User: A valine at the start of a helix lies at the heart of this site on a Pseudoteredinibacter 3-hydroxyacyl-ACP dehydratase, a FabZ family protein.

The target: MNTLFPTILNSTSESNSVSLHLDISSELAHFDGHFPEHAILPGVTQIFWAEHFSRQYLGTTIPDEAFFSHLEAVKFQQLIRPGEQVELTLEYKADKQKLYFQYRNDEQQFSSGRLVFADTPNKAMSDV

The starting minibinder: SARFRRILNLPPPPLDVIADYLAEKFGDDPELQRILVDAARDYRAARSREDIARVRRRKARRLRAFLRKHEDDPDIELSLRPQ

Backbone model:
């Protein structure tokens, strides 16, 4: 299972947010089939990790039954490569049922966006 | 147009990365968003490298179908041009 998730080097938590410092190992399954000198962390992996770690670290804030419905304002501005150390910042806004994510380091922002949650599958767009 | 057809023939890993860049450009397109969201959600059930590979192959298949359906869309073609 270690091949699916990055190593968490440390974490800093607040009531509705968490910051995780991650080590992006070249041995992650998400790099399988990539040329070694051209491997890129897929954006879908970044989204998967954002939800996974938000439920792990913000679980008492995000309802267990909340359904990941769709994305808003996703931007993949810079490529994340194997060997990078990156900070993942997660903030859940319960009144909007939205998870804000950002991947960055001291020098640049790699990606950002929002995961929108709903109460039941396939109802999120019809209930607005 | 020749560049577009080359992309359709790429193996899954390069195509997977291209899908993410298209999602940024066309985040409002319901079909493209669904492809990305479904793959991210399918990873939640993954337990092995083979599970990841299975999800990735399905994503690539759906993306190829999307790109063929929009083969003549100038916005899609412009998004696939090199920087």
């Amino acid at each position: 299972m270690n091949t699916l998730f990055p190593t968490i080097l440390n974490s800093t938590s607040e009531s509705n947010s968490v910051s995780l410092h991650l080590d992006i190992s070249s041995e992650l399954a998400h790099f399988d089939g990539h040329f070694p000198e051209h491997a890129i962390l897929p954006g879908v992996t970044q989204i998967f990790w954002a939800e996974h770690f938000s439920r792990q670290y913000l679980g008492t804030t995000i309802p267990d039954e909340a359904f990941f419905s769709h994305l808003e304002a996703v931007k993949f501005q810079q490529l994340i490569r194997p060997g990078e150390q990156v900070e993942l910042t997660l903030e859940y806004k319960a009144d909007k049922q939205k998870l804000y994510f950002q991947y960055r380091n001291d020098e640049q922002q790699f990606s950002s966006g929002r995961l929108v949650f709903a109460d039941t599958p396939n109802k999120a767009m019809s209930d607005v | 147009s020749a560049r577009f057809r080359r992309i359709l023939n790429l193996p899954p890993p390069p195509l997977d990365v291209i899908a993410d860049y298209l999602a940024e450009k066309f985040g409002d397109d319901p079909e493209l968003q669904r492809i990305l969201v479904d793959a991210a959600r399918d990873y939640r059930a993954a337990r092995s490298r083979e599970d990841i590979a299975r999800v990735r192959r399905r994503k690539a298949r759906r993306l190829r179908a999307f790109l063929r359906k929009h083969e003549d869309d100038p916005d899609i073609e412009l998004s696939l041009r090199p920087q």

Advisor: All structures and outcomes here are computed, so each verdict comes from prediction rather than experiment. Each binder mutant is compared with the parent sequence, the best design so far.

User: Binder Asp20 hydrogen-bonds to the backbone of target Gly43 and Val44, and binder Arg44 salt-bridges target Glu51. Is weaker binding predicted for Asp20→Phe with Arg44→His?

Advisor: Yes, weaker binding is predicted. Phenylalanine adds packing but loses the backbone bonds, and histidine trades the salt bridge for a hydrogen bond. Either loss could be responsible.

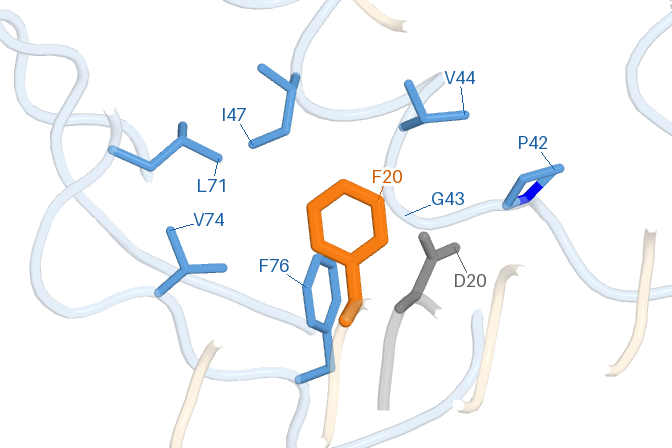
Asp20→Phe near target Gly43, Val44 and Phe76, with the old side chain gray, the new orange and target residues blue. Each close-up shows one of several predicted models, with close polar atoms joined by dashes; only those that persist from model to model count as bonds in the text.

User: Binder Arg41 rests on target Phe67 and Phe68, and binder Tyr43 on target His30, Val44 and Phe48. Does Arg41→Glu with Tyr43→Trp help or hurt?

Advisor: It hurts badly in the prediction. Glutamate only grazes target Phe68. Tryptophan adds target Thr45, but its helix loses other contacts, suggesting crowding.

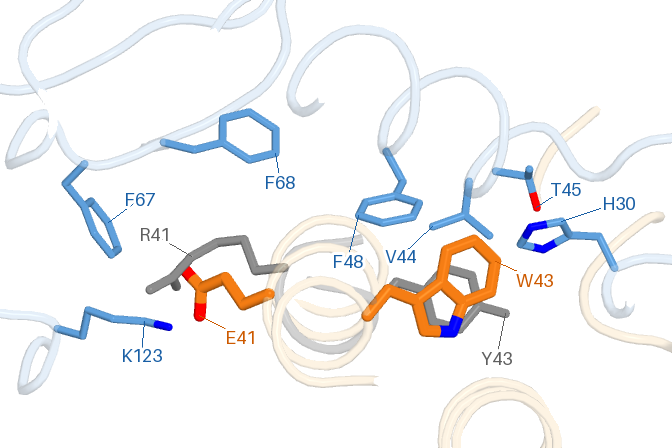
Tyr43→Trp and Arg41→Glu with target His30, Phe48 and Phe68.

User: Binder Glu24 skims target Val74 through Phe76, while binder Ile52 meets target Leu4 and Ala29. I'm considering ordering Glu24→Val with Ile52→Tyr. Is it expected to bind better or worse?

Advisor: Worse; predicted binding drops. Valine settles on target Phe76 and tyrosine adds target His30, but the ring may be too bulky there.

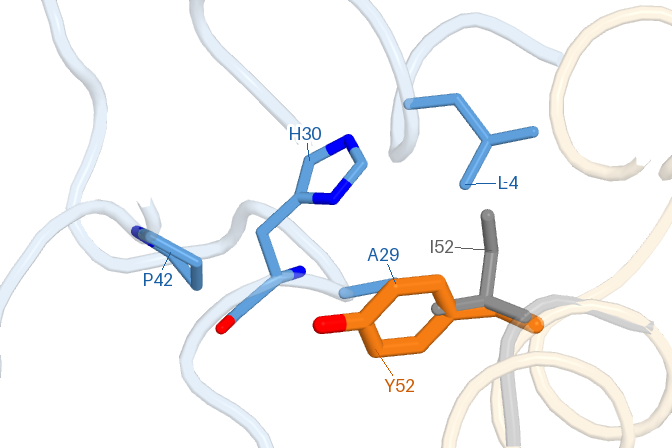
Ile52→Tyr beside target Leu4, Ala29 and His30.

User: Binder Arg44 pairs with target Glu51, and binder Arg56 bonds to target Asp32's backbone. Is Arg44→Trp with Arg56→Phe enhancing, neutral or detrimental?

Advisor: Strongly detrimental to predicted affinity. The binder cannot be placed reliably, so new contacts are unknown. Losing both polar anchors is a plausible cause.

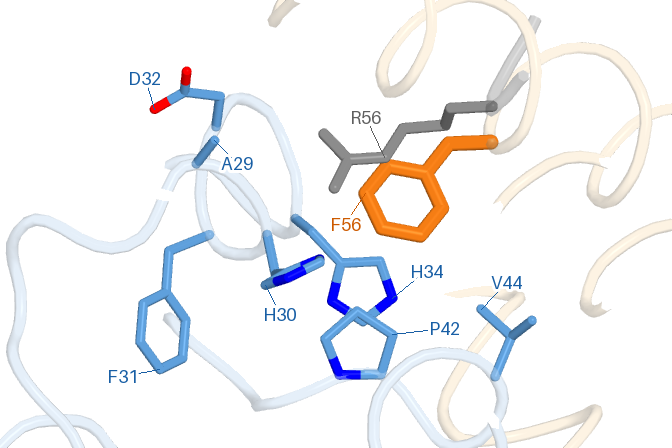
Arg56→Phe near target His30, Asp32 and His34.

User: Binder Asp16 brushes target Pro42, and binder Glu24 the loop around target Lys75. If built, would Asp16→Phe with Glu24→Gln beat the parent sequence?

Advisor: Probably not; it is predicted to fall short. Phenylalanine finds target Phe35, and glutamine stays peripheral. The contacts don't explain the drop.

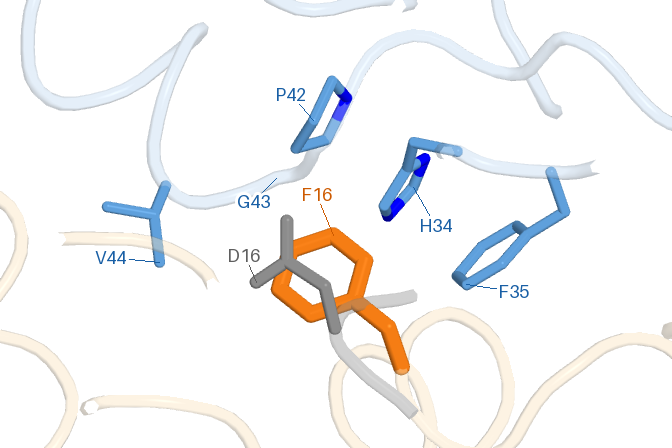
Asp16→Phe beside target His34, Phe35 and Pro42.

User: Is weaker binding expected from Arg41→Met with Tyr43→Ala, replacing the residues against target Phe67 and Phe68, and His30, Val44 and Phe48?

Advisor: Yes, far weaker binding is expected. Methionine retains only target Phe68, alanine only target Phe48, and the binder shifts. Alanine probably leaves a hydrophobic space underfilled.

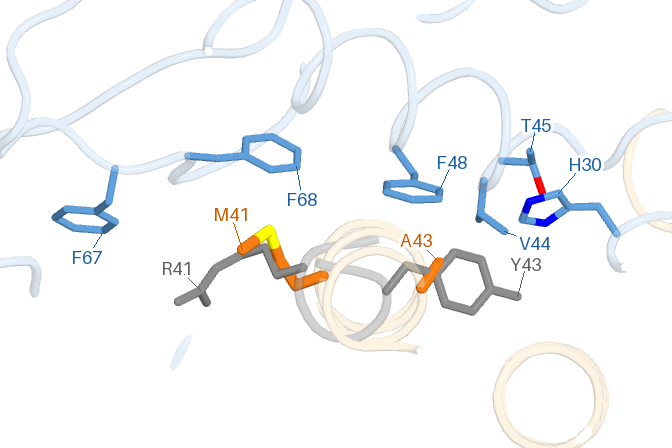
Tyr43→Ala and Arg41→Met with target Val44, Phe48 and Phe68.

User: Binder Pro13 lies on target Gly33 and His34, and binder Arg34 bonds to target Ser69's backbone. Does Pro13→Thr with Arg34→Gln help or hurt?

Advisor: It is predicted to hurt. Threonine keeps only target Gly33, and glutamine has no lasting partner. Either mutation could be the cause.

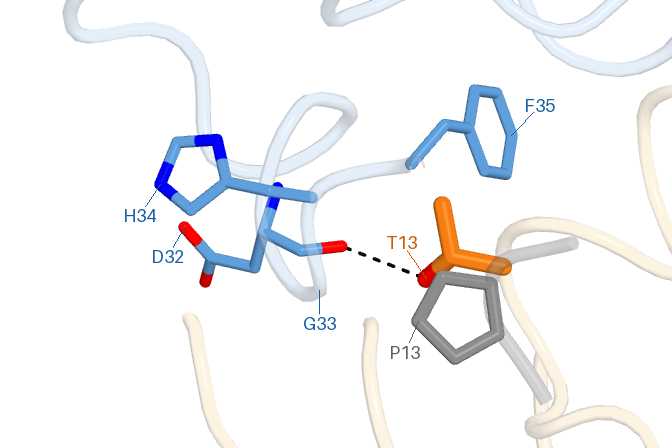
Pro13→Thr beside target Gly33 and His34.

User: Binder Glu24 grazes target Phe76. Binder Arg49 touches target Thr3 and Ala29, bonds to Glu27's backbone and salt-bridges Asp32. Is Glu24→Ala with Arg49→Lys a better or worse mutant to order?

Advisor: Worse; modelled binding drops. Alanine rests on target Phe76, while lysine preserves only the salt bridge, suggesting that charge cannot replace arginine's reach and hydrogen bonding.

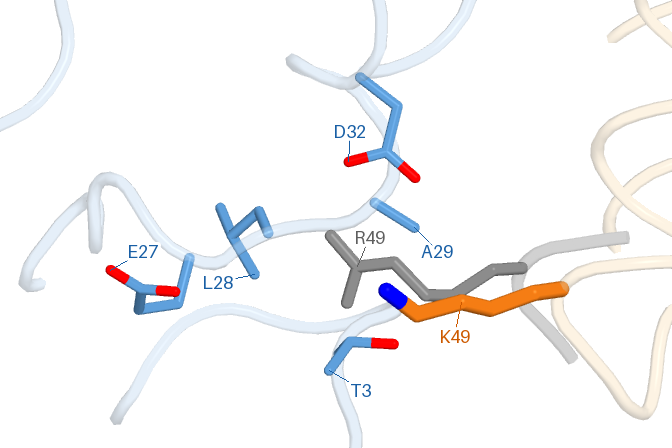
Arg49→Lys near target Glu27, Ala29 and Asp32.

User: Binder Tyr43 sits against target His30, Val44 and Phe48, and binder Ala46 hardly reaches target Leu4. How would you classify Tyr43→Arg with Ala46→Met?

Advisor: Detrimental, as computed. Arginine loses target His30 and methionine gains nothing. A charge probably suits this largely hydrophobic patch poorly.

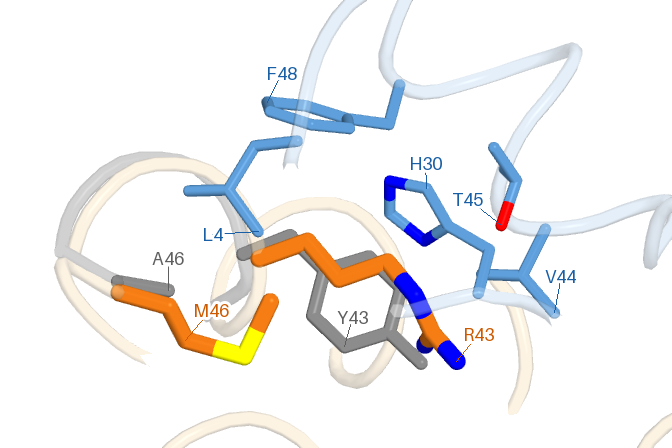
Tyr43→Arg and Ala46→Met with target Leu4, Val44 and Phe48.

User: Binder Arg47 skims target Leu4, and binder Arg49 links target Glu27 and Asp32. Would Arg47→Tyr with Arg49→Thr outdo the parent sequence?

Advisor: Probably not; its predicted binding is weaker. Tyrosine finds no stable contact, and threonine seems too short to make either polar link.

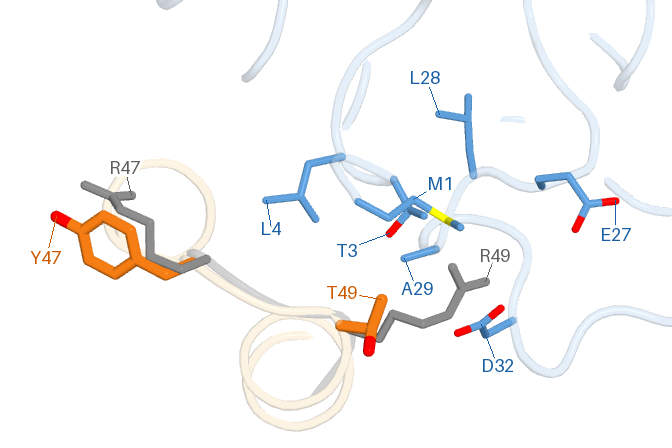
Arg49→Thr and Arg47→Tyr near target Leu4, Glu27 and Asp32.

User: Binder Val17 touches target Ile40, and binder Ile52 target Leu4 and Ala29. Is weaker binding predicted for Val17→His with Ile52→Val?

Advisor: No; better binding is predicted, and both mutations enter the parent sequence. Histidine keeps target Ile40, and valine adds target His30. Tyrosine also reached that residue, so valine's compactness may matter more than the contact, though neither mutation is tested alone.

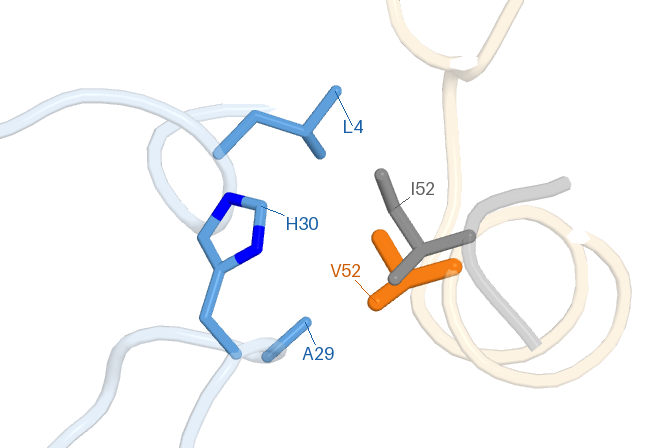
Ile52→Val beside target Leu4, Ala29 and His30.

User: Binder His17 meets target Ile40, and binder Arg56 now bonds to the backbone of target His30 and Asp32. Does His17→Val with Arg56→Gln help or hurt?

Advisor: It hurts predicted binding. Valine touches target Phe35 and Ile40, while glutamine keeps only the His30 bond. The lost bond may matter, as may the reversion.

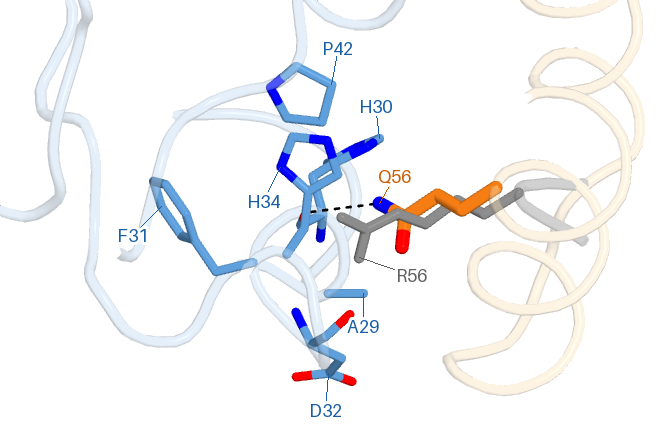
Arg56→Gln near target His30 and Asp32.

User: Binder Arg41 touches target Phe67 and bonds to Phe68's backbone, while binder Lys59 leans on target Val44. Before I order Arg41→Lys with Lys59→Leu, is it better or worse?

Advisor: Neither; predicted binding is about the same, so the parent sequence stays. Lysine keeps the backbone bond and leucine the packing, apparently adequate substitutes.

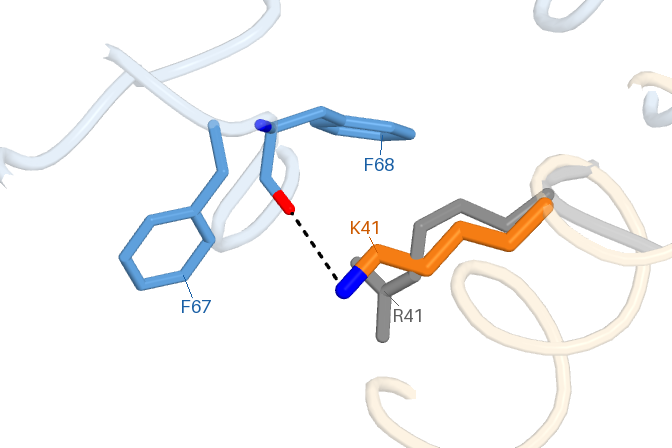
Arg41→Lys beside target Phe67 and Phe68.

User: Binder His17 contacts target Ile40, and binder Asp20 bonds to target Gly43's backbone. How does His17→Ile with Asp20→Ala classify?

Advisor: Detrimental in the prediction. Isoleucine adds target Leu79, and alanine keeps target Phe76 but loses the bond. As with phenylalanine there, packing seems not to replace aspartate's hydrogen bonding.

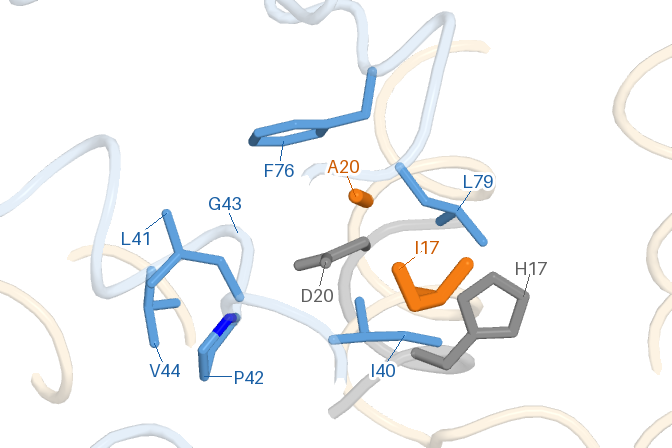
Asp20→Ala and His17→Ile with target Ile40, Gly43 and Phe76.

User: Binder Pro13 covers target Gly33 and His34, and binder Tyr43 target His30, Val44 and Phe48. If built, would Pro13→Gly with Tyr43→Leu beat the parent sequence?

Advisor: Most likely, yes, by prediction, and both mutations carry forward. Leucine keeps tyrosine's partners with less bulk. Glycine makes little contact, but binder Pro11 and Pro12 reach target Phe35 and Gly33, and binder Asp16 bonds to target His34. Added flexibility, a neater hydrophobic fit or both could explain the gain.

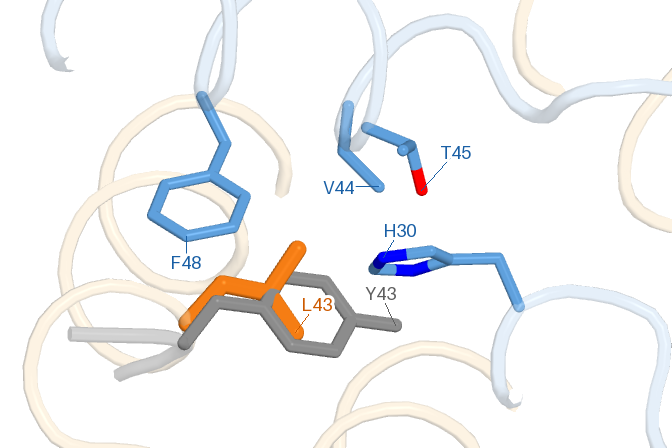
Tyr43→Leu among target His30, Val44 and Phe48.

User: Binder Arg41 engages target Phe67 and Phe68, and binder Lys59 target Val44. Does Arg41→Leu with Lys59→Phe help or hurt?

Advisor: Neither, as modelled, so the parent sequence stands. Leucine retains packing with target Phe68, and phenylalanine with target Val44. Gains and losses nearby may cancel.

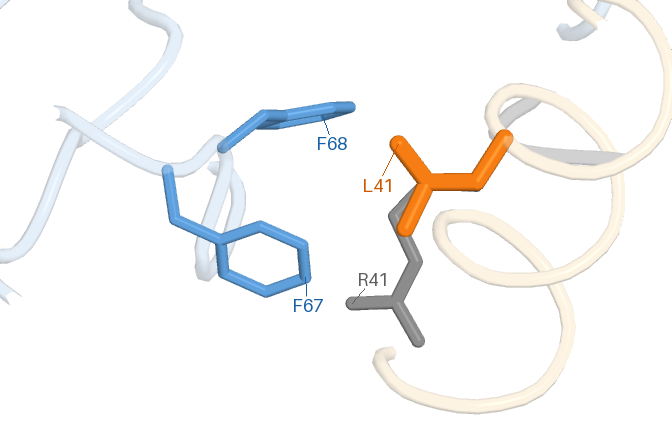
Arg41→Leu beside target Phe67 and Phe68.

User: Binder Asp16 bonds to target His34 and touches Ile40 and Pro42, while binder Arg47 grazes target Leu4. If I order Asp16→Glu with Arg47→Val, is better or worse binding expected?

Advisor: Neither; comparable binding is expected, and the parent sequence is kept. Glutamate holds the packing without the bond, suggesting that bond is dispensable. Valine remains marginal.

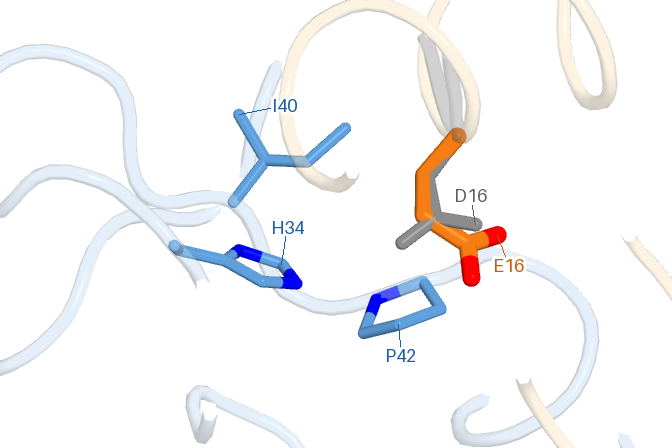
Asp16→Glu near target His34, Ile40 and Pro42.

User: Binder Pro14 rests on target His38, and binder Gln33 bonds to target Leu71's backbone. Is Pro14→Arg with Gln33→Trp enhancing, neutral or detrimental?

Advisor: Detrimental to computed affinity. Tryptophan touches target Leu71 and Val74 without that bond. Arginine finds no steady partner, and binder Pro11 and Pro12 lose their contacts, so the replaced proline may help position this segment.

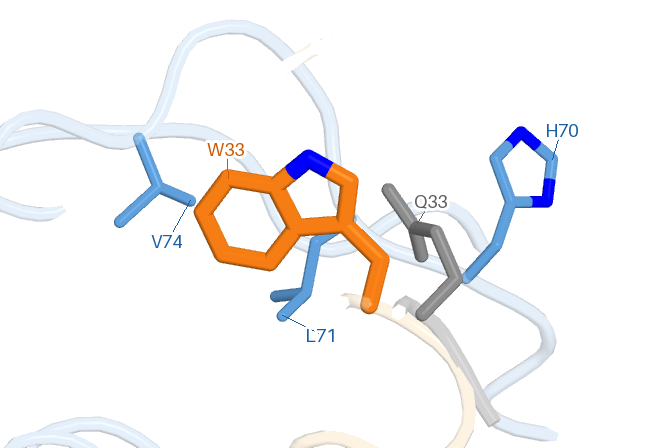
Gln33→Trp beside target His70, Leu71 and Val74.

User: Which design comes out best?

Advisor: The one carrying Pro13→Gly, Val17→His, Tyr43→Leu and Ile52→Val. It is predicted to bind far better than the start, with a confidently modelled interface.

Its sequence: SARFRRILNLPPGPLDHIADYLAEKFGDDPELQRILVDAARDLRAARSREDVARVRRRKARRLRAFLRKHEDDPDIELSLRPQ

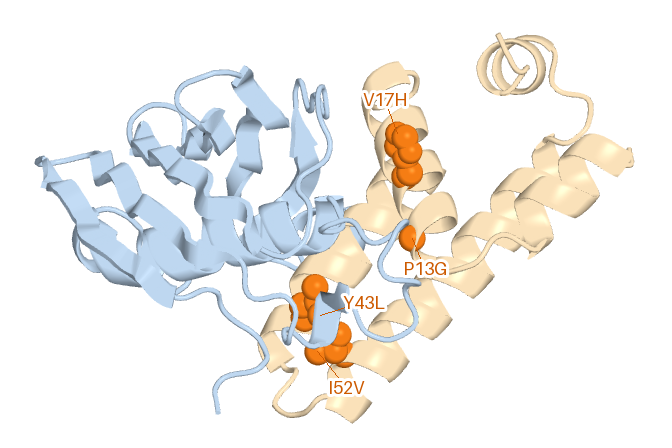
The final complex, with the target pale blue, the binder pale orange and changed side chains as orange spheres.

User: What does this target want from a binder?

Advisor: The predictions favor moderately sized hydrophobic side chains surrounded by polar anchors, although paired mutations leave individual roles inferred. Binder Leu43 fits against target His30, Val44 and Phe48, and binder Val52 against target Leu4, Ala29 and His30. Binder Leu36, Val37 and Ala40, never varied, extend that packing.

The favored anchors often grip exposed backbone: binder Asp20 at target Gly43, binder Gln33 at target Leu71, and binder Arg56 at target Asp32. Binder Arg44 and Arg49 supply positive charges for target Glu51 and Asp32. The predictions also favor keeping binder Gly13, its neighboring prolines and His17.

Binder position 41 appears to tolerate lysine or leucine, and 59 leucine or phenylalanine. The predictions discourage very large, tiny or charged residues at 43, tyrosine at 52, shorter replacements for Arg49, and trading polar anchors for hydrophobic bulk.